# Mutating a nanobody against phosphoribosyl-ATP pyrophosphatase

The target was phosphoribosyl-ATP pyrophosphatase from Planctomycetota, an enzyme of histidine biosynthesis. The site was a mostly helical surface that mixed aromatic and charged side chains.

Target sequence: MESDSLEPTSEQSVGTVLGQLEDIISSRKTSDVDQSYTSKLFAGGVAKIGSKVTEEAEELVEAAANESDERVVSEAADLLYHVIVLLAHRDLTLDQVETTLAGRFGVSGLKEKASRK

Starting nanobody: QVQLQESGGGLVQAGDSLRLSCAASGRDFWEYDMGWFRQAPGKEREFVAGIDRFVDSTHYADFVKGRFTISRDNVKNTVYLQMNSLKPEDTAVYYCAALSKTLSLSRPENYDYWGQGTQVTVSS

Modelled complex:
């Protein structure tokens, strides 16, 4: 599966936007701490990032129980954002997470999809 | 807690440009999503533009897309609204607002802190 550049299509892969987000997050890891919210998270380390992961997970559960579909999706996006920051803090990637999950499904040729072409 | 002060409003002619600034004082400006709202006499306060703190993604009301640009400077603790191709119907008091929770940027009831507003008047 090629992923060099973002090309708008009628359907966009679920993982493509998360990969773009990961690139933004990674670029902010080496920025001055005052440049962004992301840079502040990295400066705070696991304690700061982890508290946000926990907070967003609780808000997602509350939204799923008591709030609109839009709120649930928003909280899920916020949780995923902080999870990606946590992974990046440990120099881990979404690709490694996908590889682990693919292993559970028995998918051979990890990351080599139907692009036999 | 953050305190917000808008500036840059004034009287301009239709077709002109104007840049509003919102200076933030207080702690942790970078932890807030920021928004601009406007209110014309006799009307409800309405969303103009917003910018999130996570990736600086920008959002605009349909009536202002293409003409206005929101941006933020976390070093200067300032939010800007560049307004181009102004129309008489853009006449309003413009408010800067800060949102601490991860909620919709377009809903004024979600915002925790508000500036005093700056008047923009566009004459034909």
């Amino acid at each position: 599966m090629e992923s060099d550049s973002l090309e708008p299509t009628s359907e966009q892969s679920v993982g493509t936007v998360l990969g773009q987000l990961e690139d933004i997050i990674s670029s902010r890891k080496t920025s001055d701490v005052d440049q962004s919210y992301t840079s502040k998270l990295f400066a705070g380390g696991v304690a700061k990032i982890g508290s946000k992961v926990t907070e967003e997970a609780e808000e997602l559960v509350e939204a799923a129980a008591n709030e609109s579909d839009e709120r649930v999706v928003s909280e899920a996006a916020d949780l995923l954002y902080h999870v990606i920051v946590l992974l990046a803090h440990r120099d881990l990637t979404l690709d490694q997470v996908e590889t682990t999950l693919a292993g559970r499904f028995g998918v051979s040729g990890l990351k080599e999809k139907a692009s036999r072409k | 807690q953050v305190q917000l002060q808008e500036s840059g409003g004034g009287l301009v002619q239709a077709g002109d440009s104007l840049r509003l600034s919102c200076a933030a004082s207080g702690r942790d400006f970078w932890e807030y999503d920021m928004g601009w709202f406007r209110q014309a006499p006799g009307k409800e306060r309405e969303f103009v533009a917003g910018i999130d703190r996570f990736v600086d993604s920008t959002h605009y009301a349909d009536f202002v897309k293409g003409r206005f640009t929101i941006s933020r400077d976390n070093v200067k603790n300032t939010v800007y609204l560049q307004m181009n191709s102004l129309k008489p119907e853009d006449t309003a008091v413009y408010y800067c607002a800060a949102l601490s929770k991860t909620l919709s940027l377009s809903r004024p009831e979600n915002y925790d802190y508000w500036g005093q507003g700056t008047q923009v008047t566009v004459s034909s």

All structures and effects described here were predicted by computer, and none was checked in the laboratory. Residues are numbered sequentially along each chain, without an antibody numbering scheme.

In the starting binder, CDR1 residues Trp30 and Glu31 and CDR2 residues Arg53 and Phe54 surrounded target Tyr37. Binder Glu31 and Asp56 formed salt bridges with target Lys48 and Arg28, respectively, while CDR3 reached target Arg71 and Asp78. Each mutant was compared with the parent, meaning the best design up to that point.

## Phe54→Val

The predicted effect of Phe54→Val in CDR2 was about neutral, so the parent stayed. Phenylalanine had rested against target Tyr37, Tyr81 and His82. The smaller valine reached only Tyr81, although the backbone hydrogen bond with target Arg28 survived. The contacts did not explain why losing the ring cost so little.

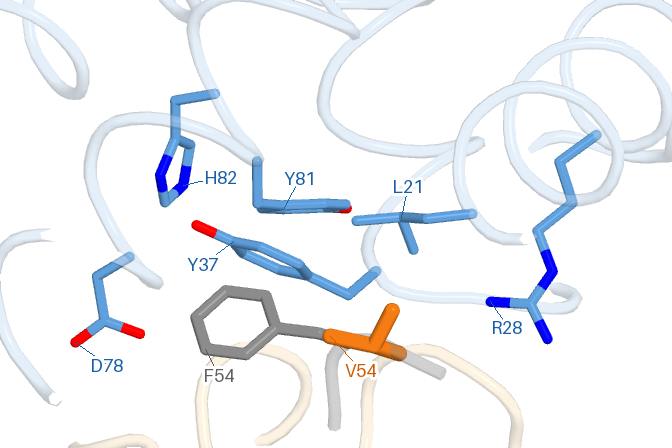
Phe54→Val, with the old side chain in gray, the new one in orange and target residues, including Tyr37, Tyr81 and His82, in blue. Throughout, dashed lines are the polar contacts of just the one model drawn; some don't hold up in repeat predictions, and the text doesn't count them.

## Asp52→Glu and Leu103→Phe

Combining Asp52→Glu in CDR2 with Leu103→Phe in CDR3 had a positive predicted effect, and this mutant became the parent. Binder position 52 had no lasting target contact with either acid, and position 103 lay against target Arg71 before and after. An aromatic ring can offer arginine a broad, electron-rich face, which may have helped, but neither mutation was tried alone.

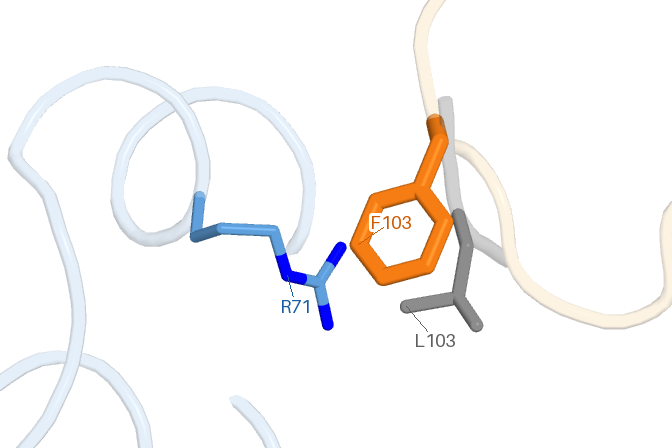
Leu103→Phe beside target Arg71.

## Asp56→Thr and Thr102→Asn

For Asp56→Thr in CDR2 with Thr102→Asn in CDR3, the predicted effect was strongly negative, and both were discarded. In the parent, Asp56 paired with target Arg28, while Thr102 hydrogen-bonded to target Ser74 and Asp78. The mutant could not be placed reliably on the target. Removing the charge, disturbing the hydrogen bonds or both may have been responsible.

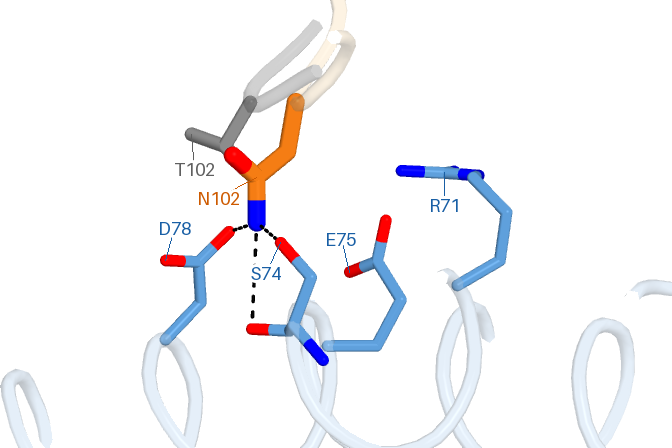
Thr102→Asn among target Arg71, Ser74, Glu75 and Asp78.

## Arg53→Pro and Thr58→Ile

The CDR2 mutations Arg53→Pro and Thr58→Ile together had a large negative predicted effect, leaving the parent in place. Arg53 had leaned on target Tyr37, whereas Thr58 had no regular partner. No dependable binding geometry emerged for the mutant. Proline restricts the backbone and might have distorted the loop, though its role could not be separated from the isoleucine's.

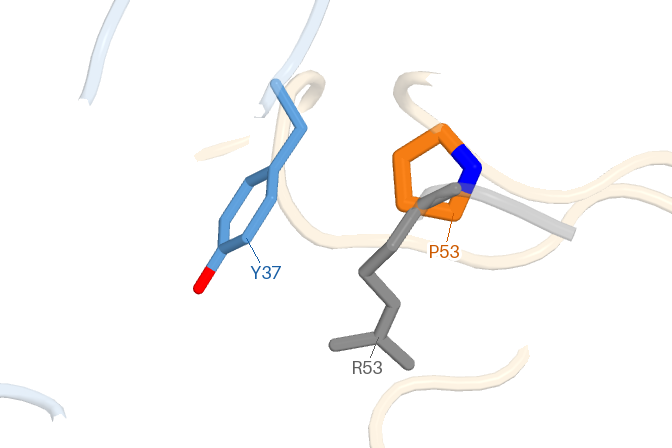
Arg53→Pro near target Tyr37, with the mutant laid onto the parent's pose.

## Asp28→Glu and Ser57→Gly

With Asp28→Glu in CDR1 and Ser57→Gly in CDR2, the predicted effect was positive, and both were carried forward. Neither binder position touched the target consistently, before or after. The contacts changed in the framework, where Asn74 and Val75 settled against target Gln35, and Val75 left target Asp34. Glycine's backbone freedom may have allowed a small adjustment, but the cause remained uncertain.

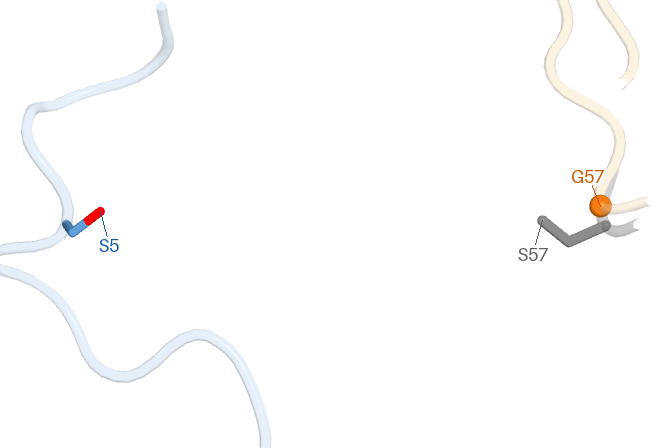
Ser57→Gly shown with target Ser5.

## Phe54→Trp and Phe103→Leu

Phe54→Trp in CDR2, together with the CDR3 reversion Phe103→Leu, was predicted to be roughly neutral and was not adopted. The larger tryptophan reached target Leu21 and kept Tyr37, Asp78 and Tyr81, but lost His82. Leu103 lay against target Glu70 instead of Arg71.

The binder also shifted. Its Arg53 gained a salt bridge to target Asp78, while its Glu31 and Asp56 lost theirs to target Lys48 and Arg28. These gains and losses plausibly cancelled.

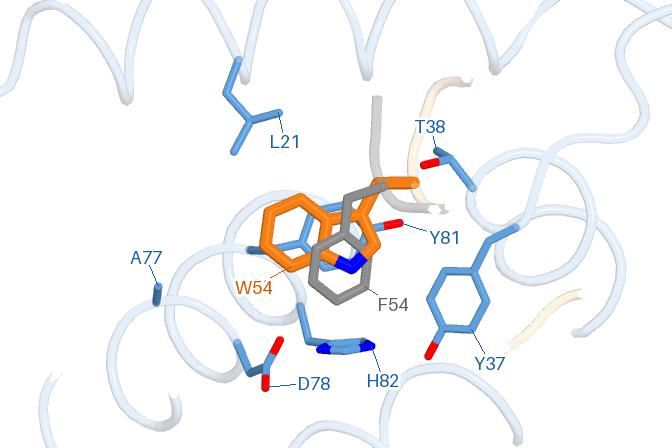
Phe54→Trp among target Leu21, Tyr37, Thr38, Asp78, Tyr81 and His82.

## Glu28→Thr and Glu31→Phe

In CDR1, Glu28→Thr and Glu31→Phe gave a strongly negative predicted effect, so the parent was retained. Binder Glu28 had no stable contact, but Glu31 had touched target Tyr37 and paired with Lys48. The mutant's placement was too uncertain to read new contacts from. Phenylalanine cannot form a salt bridge, which offered a plausible explanation, although the pair removed two negative charges at once.

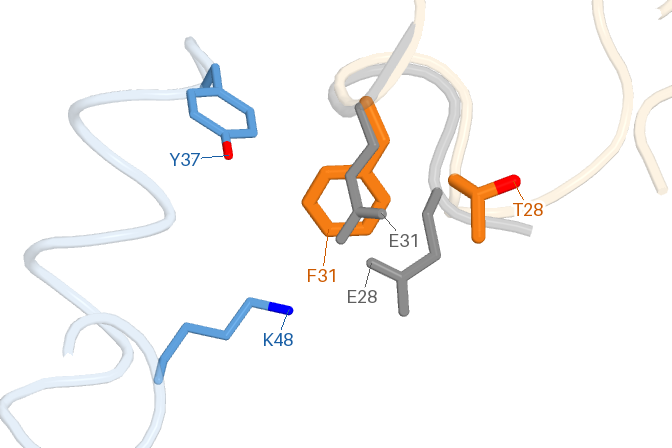
Glu31→Phe and Glu28→Thr laid onto the parent's pose, with target Tyr37 and Lys48.

## Arg53→Tyr and Val55→Ile

The prediction for Arg53→Tyr with Val55→Ile, both in CDR2, was strongly negative, and the pair was dropped. Tyrosine still met target Tyr37, and isoleucine preserved valine's contact with target Ile24 and its backbone hydrogen bond with Arg28.

Farther away, binder Trp30 moved from target Lys48 toward Asp34 and Ser36, and the framework lost its packing on target Gln35. The bulkier residues may have altered how the binder sat, but their own contacts did not account for so large a loss.

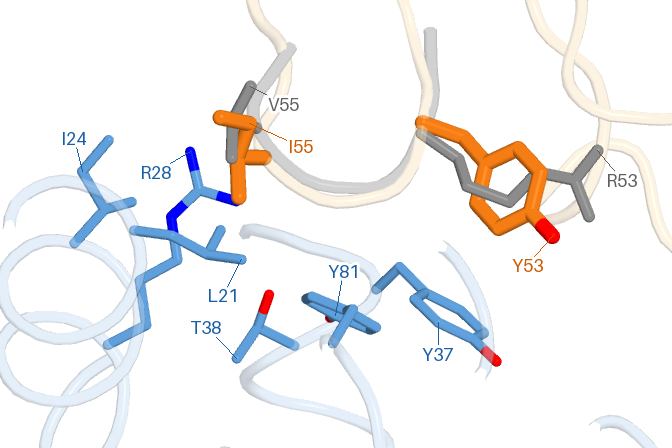
Val55→Ile and Arg53→Tyr with target residues including Ile24, Arg28 and Tyr37.

## Phe54→Leu

On its own, Phe54→Leu had a negative predicted effect and was not kept. In this parent, the CDR2 phenylalanine touched target Tyr37, Asp78, Tyr81 and His82. Leucine retained the backbone hydrogen bonds and added one with Tyr81, but no longer reached Asp78 or His82. Binder Glu31 also slipped off target Tyr37.

Reduced packing may have mattered. However, the still smaller valine had been neutral in the starting binder, so side-chain size alone was not a sufficient explanation.

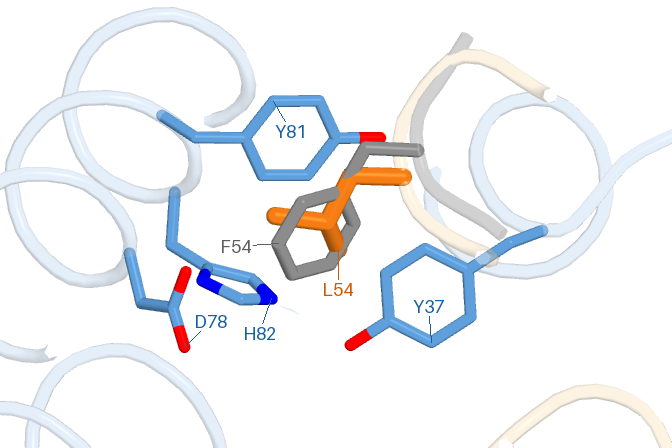
Phe54→Leu beside target Tyr37, Asp78, Tyr81 and His82.

## Lys101→Trp

Lys101→Trp in CDR3 produced a large negative predicted effect, and lysine stayed. The lysine had made no persistent target contact, whereas tryptophan pressed against target Glu59 and Arg71. Elsewhere, binder Asn74 lost touch with target Gln35. A bulky, uncharged ring may have suited this charged patch poorly, a reminder that adding contacts need not improve a design.

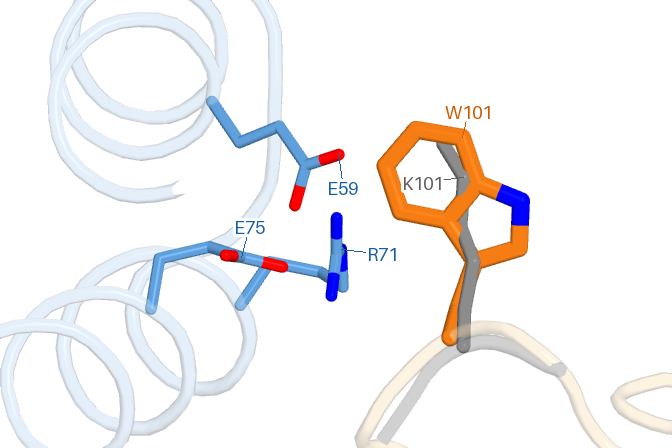
Lys101→Trp near target Glu59, Arg71 and Glu75.

## Phe54→Ile and Asp56→Thr

When Phe54→Ile was paired with Asp56→Thr in CDR2, the predicted effect was strongly negative, and the parent remained. The mutations removed both the ring that faced the target's aromatic cluster and the charge that paired with target Arg28. No credible pose was found. Both mutants containing Asp56→Thr had now fared badly, which suggested a role for that salt bridge without isolating it.

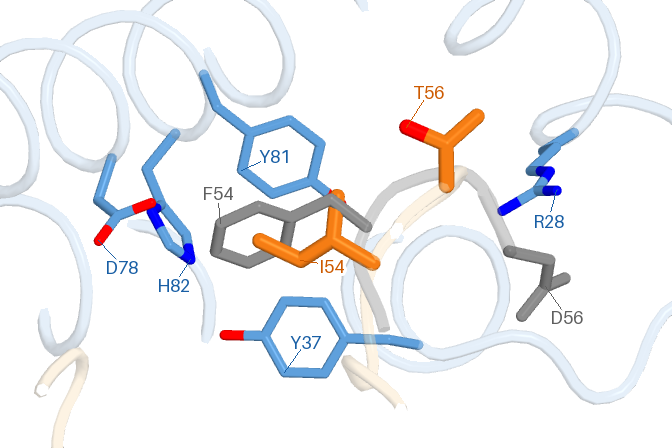
Phe54→Ile and Asp56→Thr with target Arg28, Tyr37, Asp78, Tyr81 and His82.

## Asn110→Met

The single CDR3 mutation Asn110→Met had a positive predicted effect and gave the new parent. Asparagine had made no consistent target contact, and methionine only grazed target Arg71.

More happened elsewhere in the loop. Binder Lys101 gained a salt bridge to target Glu67 and came against Arg71, while binder Phe103 added contact with target Glu70. Methionine may therefore have acted by repositioning CDR3, outweighing the loss of packing by binder Glu31 and Asn74.

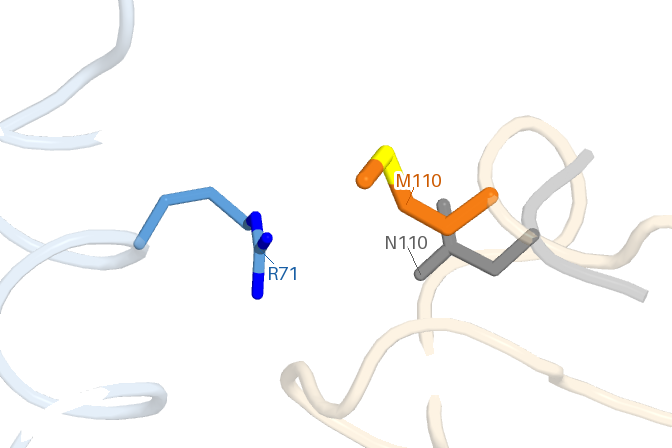
Asn110→Met beside target Arg71.

## Phe54→Arg

The predicted effect of Phe54→Arg in CDR2 was negative, so phenylalanine was retained. Arginine kept most of the ring's contacts and formed a salt bridge with target Asp78, but lost target His82. In CDR3, Arg107 gained a salt bridge to target Glu70 as Lys101 lost its own to target Glu67. The new pairings may not have repaid the cost of drawing a charge out of water into a largely aromatic pocket.

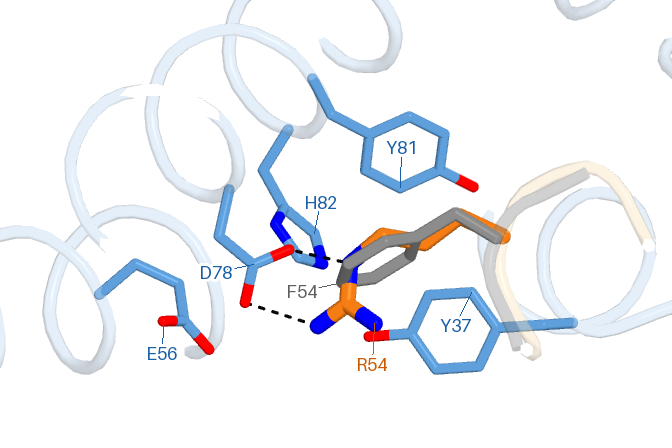
Phe54→Arg among target Tyr37, Glu56, Asp78, Tyr81 and His82.

## Phe54→Trp

Tried alone, Phe54→Trp was about neutral in the prediction, and the parent was unchanged. Tryptophan again gained target Leu21, gave up His82 and shifted the pose. Binder Arg53 paired with target Asp78, but binder Glu31 lost its salt bridges to target Lys48 and Lys52, as did Asp56 to target Arg28. Because this repeated the earlier rearrangement without any mutation at position 103, the larger ring was its likely cause.

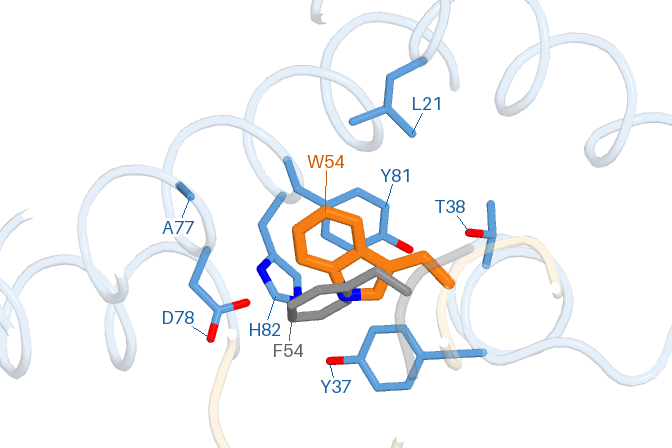
Phe54→Trp with target Leu21, Tyr37, Thr38, Asp78, Tyr81 and His82.

## Arg53→Gln and Phe54→Tyr

Together, Arg53→Gln and Phe54→Tyr in CDR2 had a strongly negative predicted effect and were set aside. Glutamine only brushed target Tyr37, as arginine had in this parent, and tyrosine reproduced phenylalanine's contacts.

The losses lay elsewhere: binder Glu31 and Lys101 lost salt bridges to target Lys52 and Glu67, and binder Thr102 lost its hydrogen bond to target Asp78. Either the missing charge or the added hydroxyl could have contributed, and the local contacts did not distinguish them.

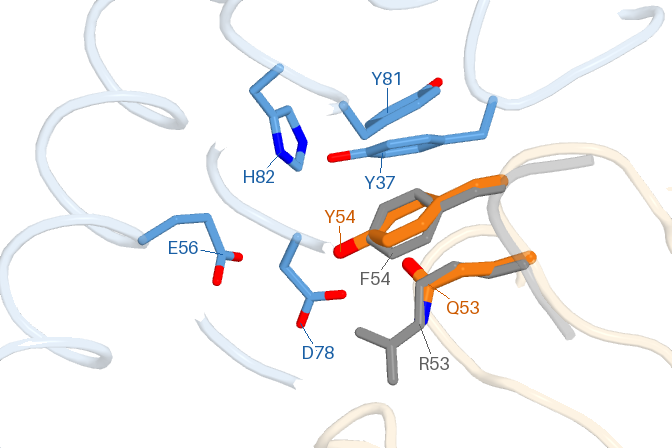
Phe54→Tyr and Arg53→Gln near target Tyr37, Glu56, Asp78, Tyr81 and His82.

## Arg53→Pro and Asp56→Glu

For the CDR2 pair Arg53→Pro and Asp56→Glu, the predicted effect was large and negative, and neither was kept. The parent's Arg53 lightly touched target Tyr37, and its Asp56 paired with target Arg28. The mutant had no well-defined position on the target. Glutamate preserved the charge, so its extra length or proline's backbone constraint may have been at fault.

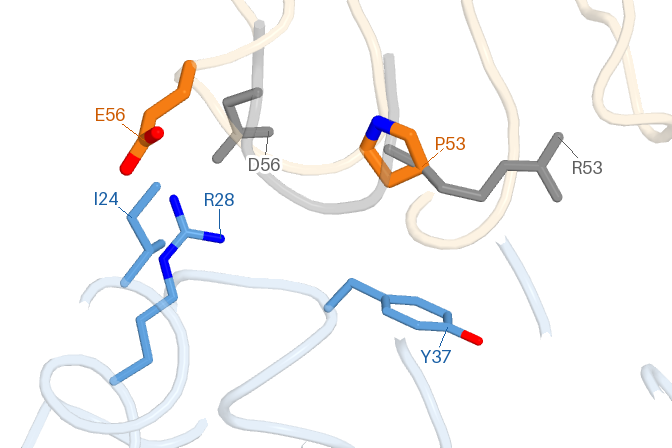
Asp56→Glu and Arg53→Pro laid onto the parent's pose, with target Ile24, Arg28 and Tyr37.

## The resulting design and what the predictions favored

The best design carried Asp28→Glu, Asp52→Glu, Ser57→Gly, Leu103→Phe and Asn110→Met. Relative to the starting nanobody, their combined predicted effect was strongly positive, and the interface was modelled with confidence.

Final nanobody: QVQLQESGGGLVQAGDSLRLSCAASGREFWEYDMGWFRQAPGKEREFVAGIERFVDGTHYADFVKGRFTISRDNVKNTVYLQMNSLKPEDTAVYYCAALSKTFSLSRPEMYDYWGQGTQVTVSS

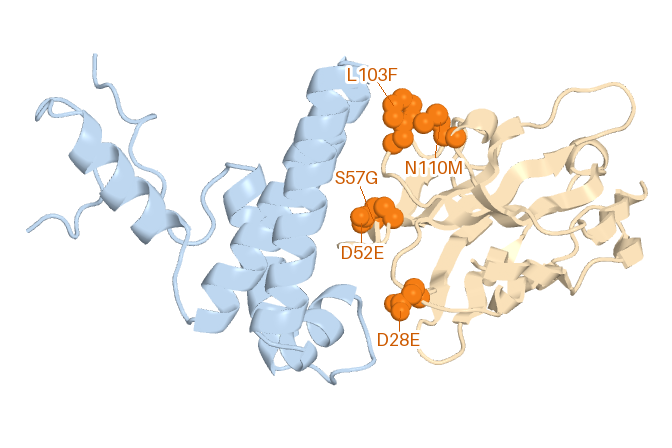
The final complex, with the target in pale blue, the binder in pale orange and side chains that differ from the start as orange spheres.

At the center of the interface, the predictions favored phenylalanine at binder position 54, against target Tyr37, Asp78, Tyr81 and His82. Valine and tryptophan only matched it in the parents where they were tried, and leucine and arginine fell short. Nearby nonpolar contacts came from binder Val55 on target Ile24 and binder Trp30 on target Tyr37 and Lys40.

Around this center, the favored binder offered complementary charges: Glu31 for target Lys48 and Lys52, Asp56 for target Arg28, and Lys101 for target Glu67, despite the like charge of target Arg71 close by. Its small, polar Thr102 hydrogen-bonded to target Asp78, and its aromatic Phe103 covered target Glu70 and Arg71.

The predictions disfavored tryptophan at binder position 101 and every mutant that replaced Glu31, Arg53, Asp56 or Thr102, although those residues were only changed in double mutants. The gains came from keeping the central contacts and altering the loop residues around them, most of which made little or no contact with the target.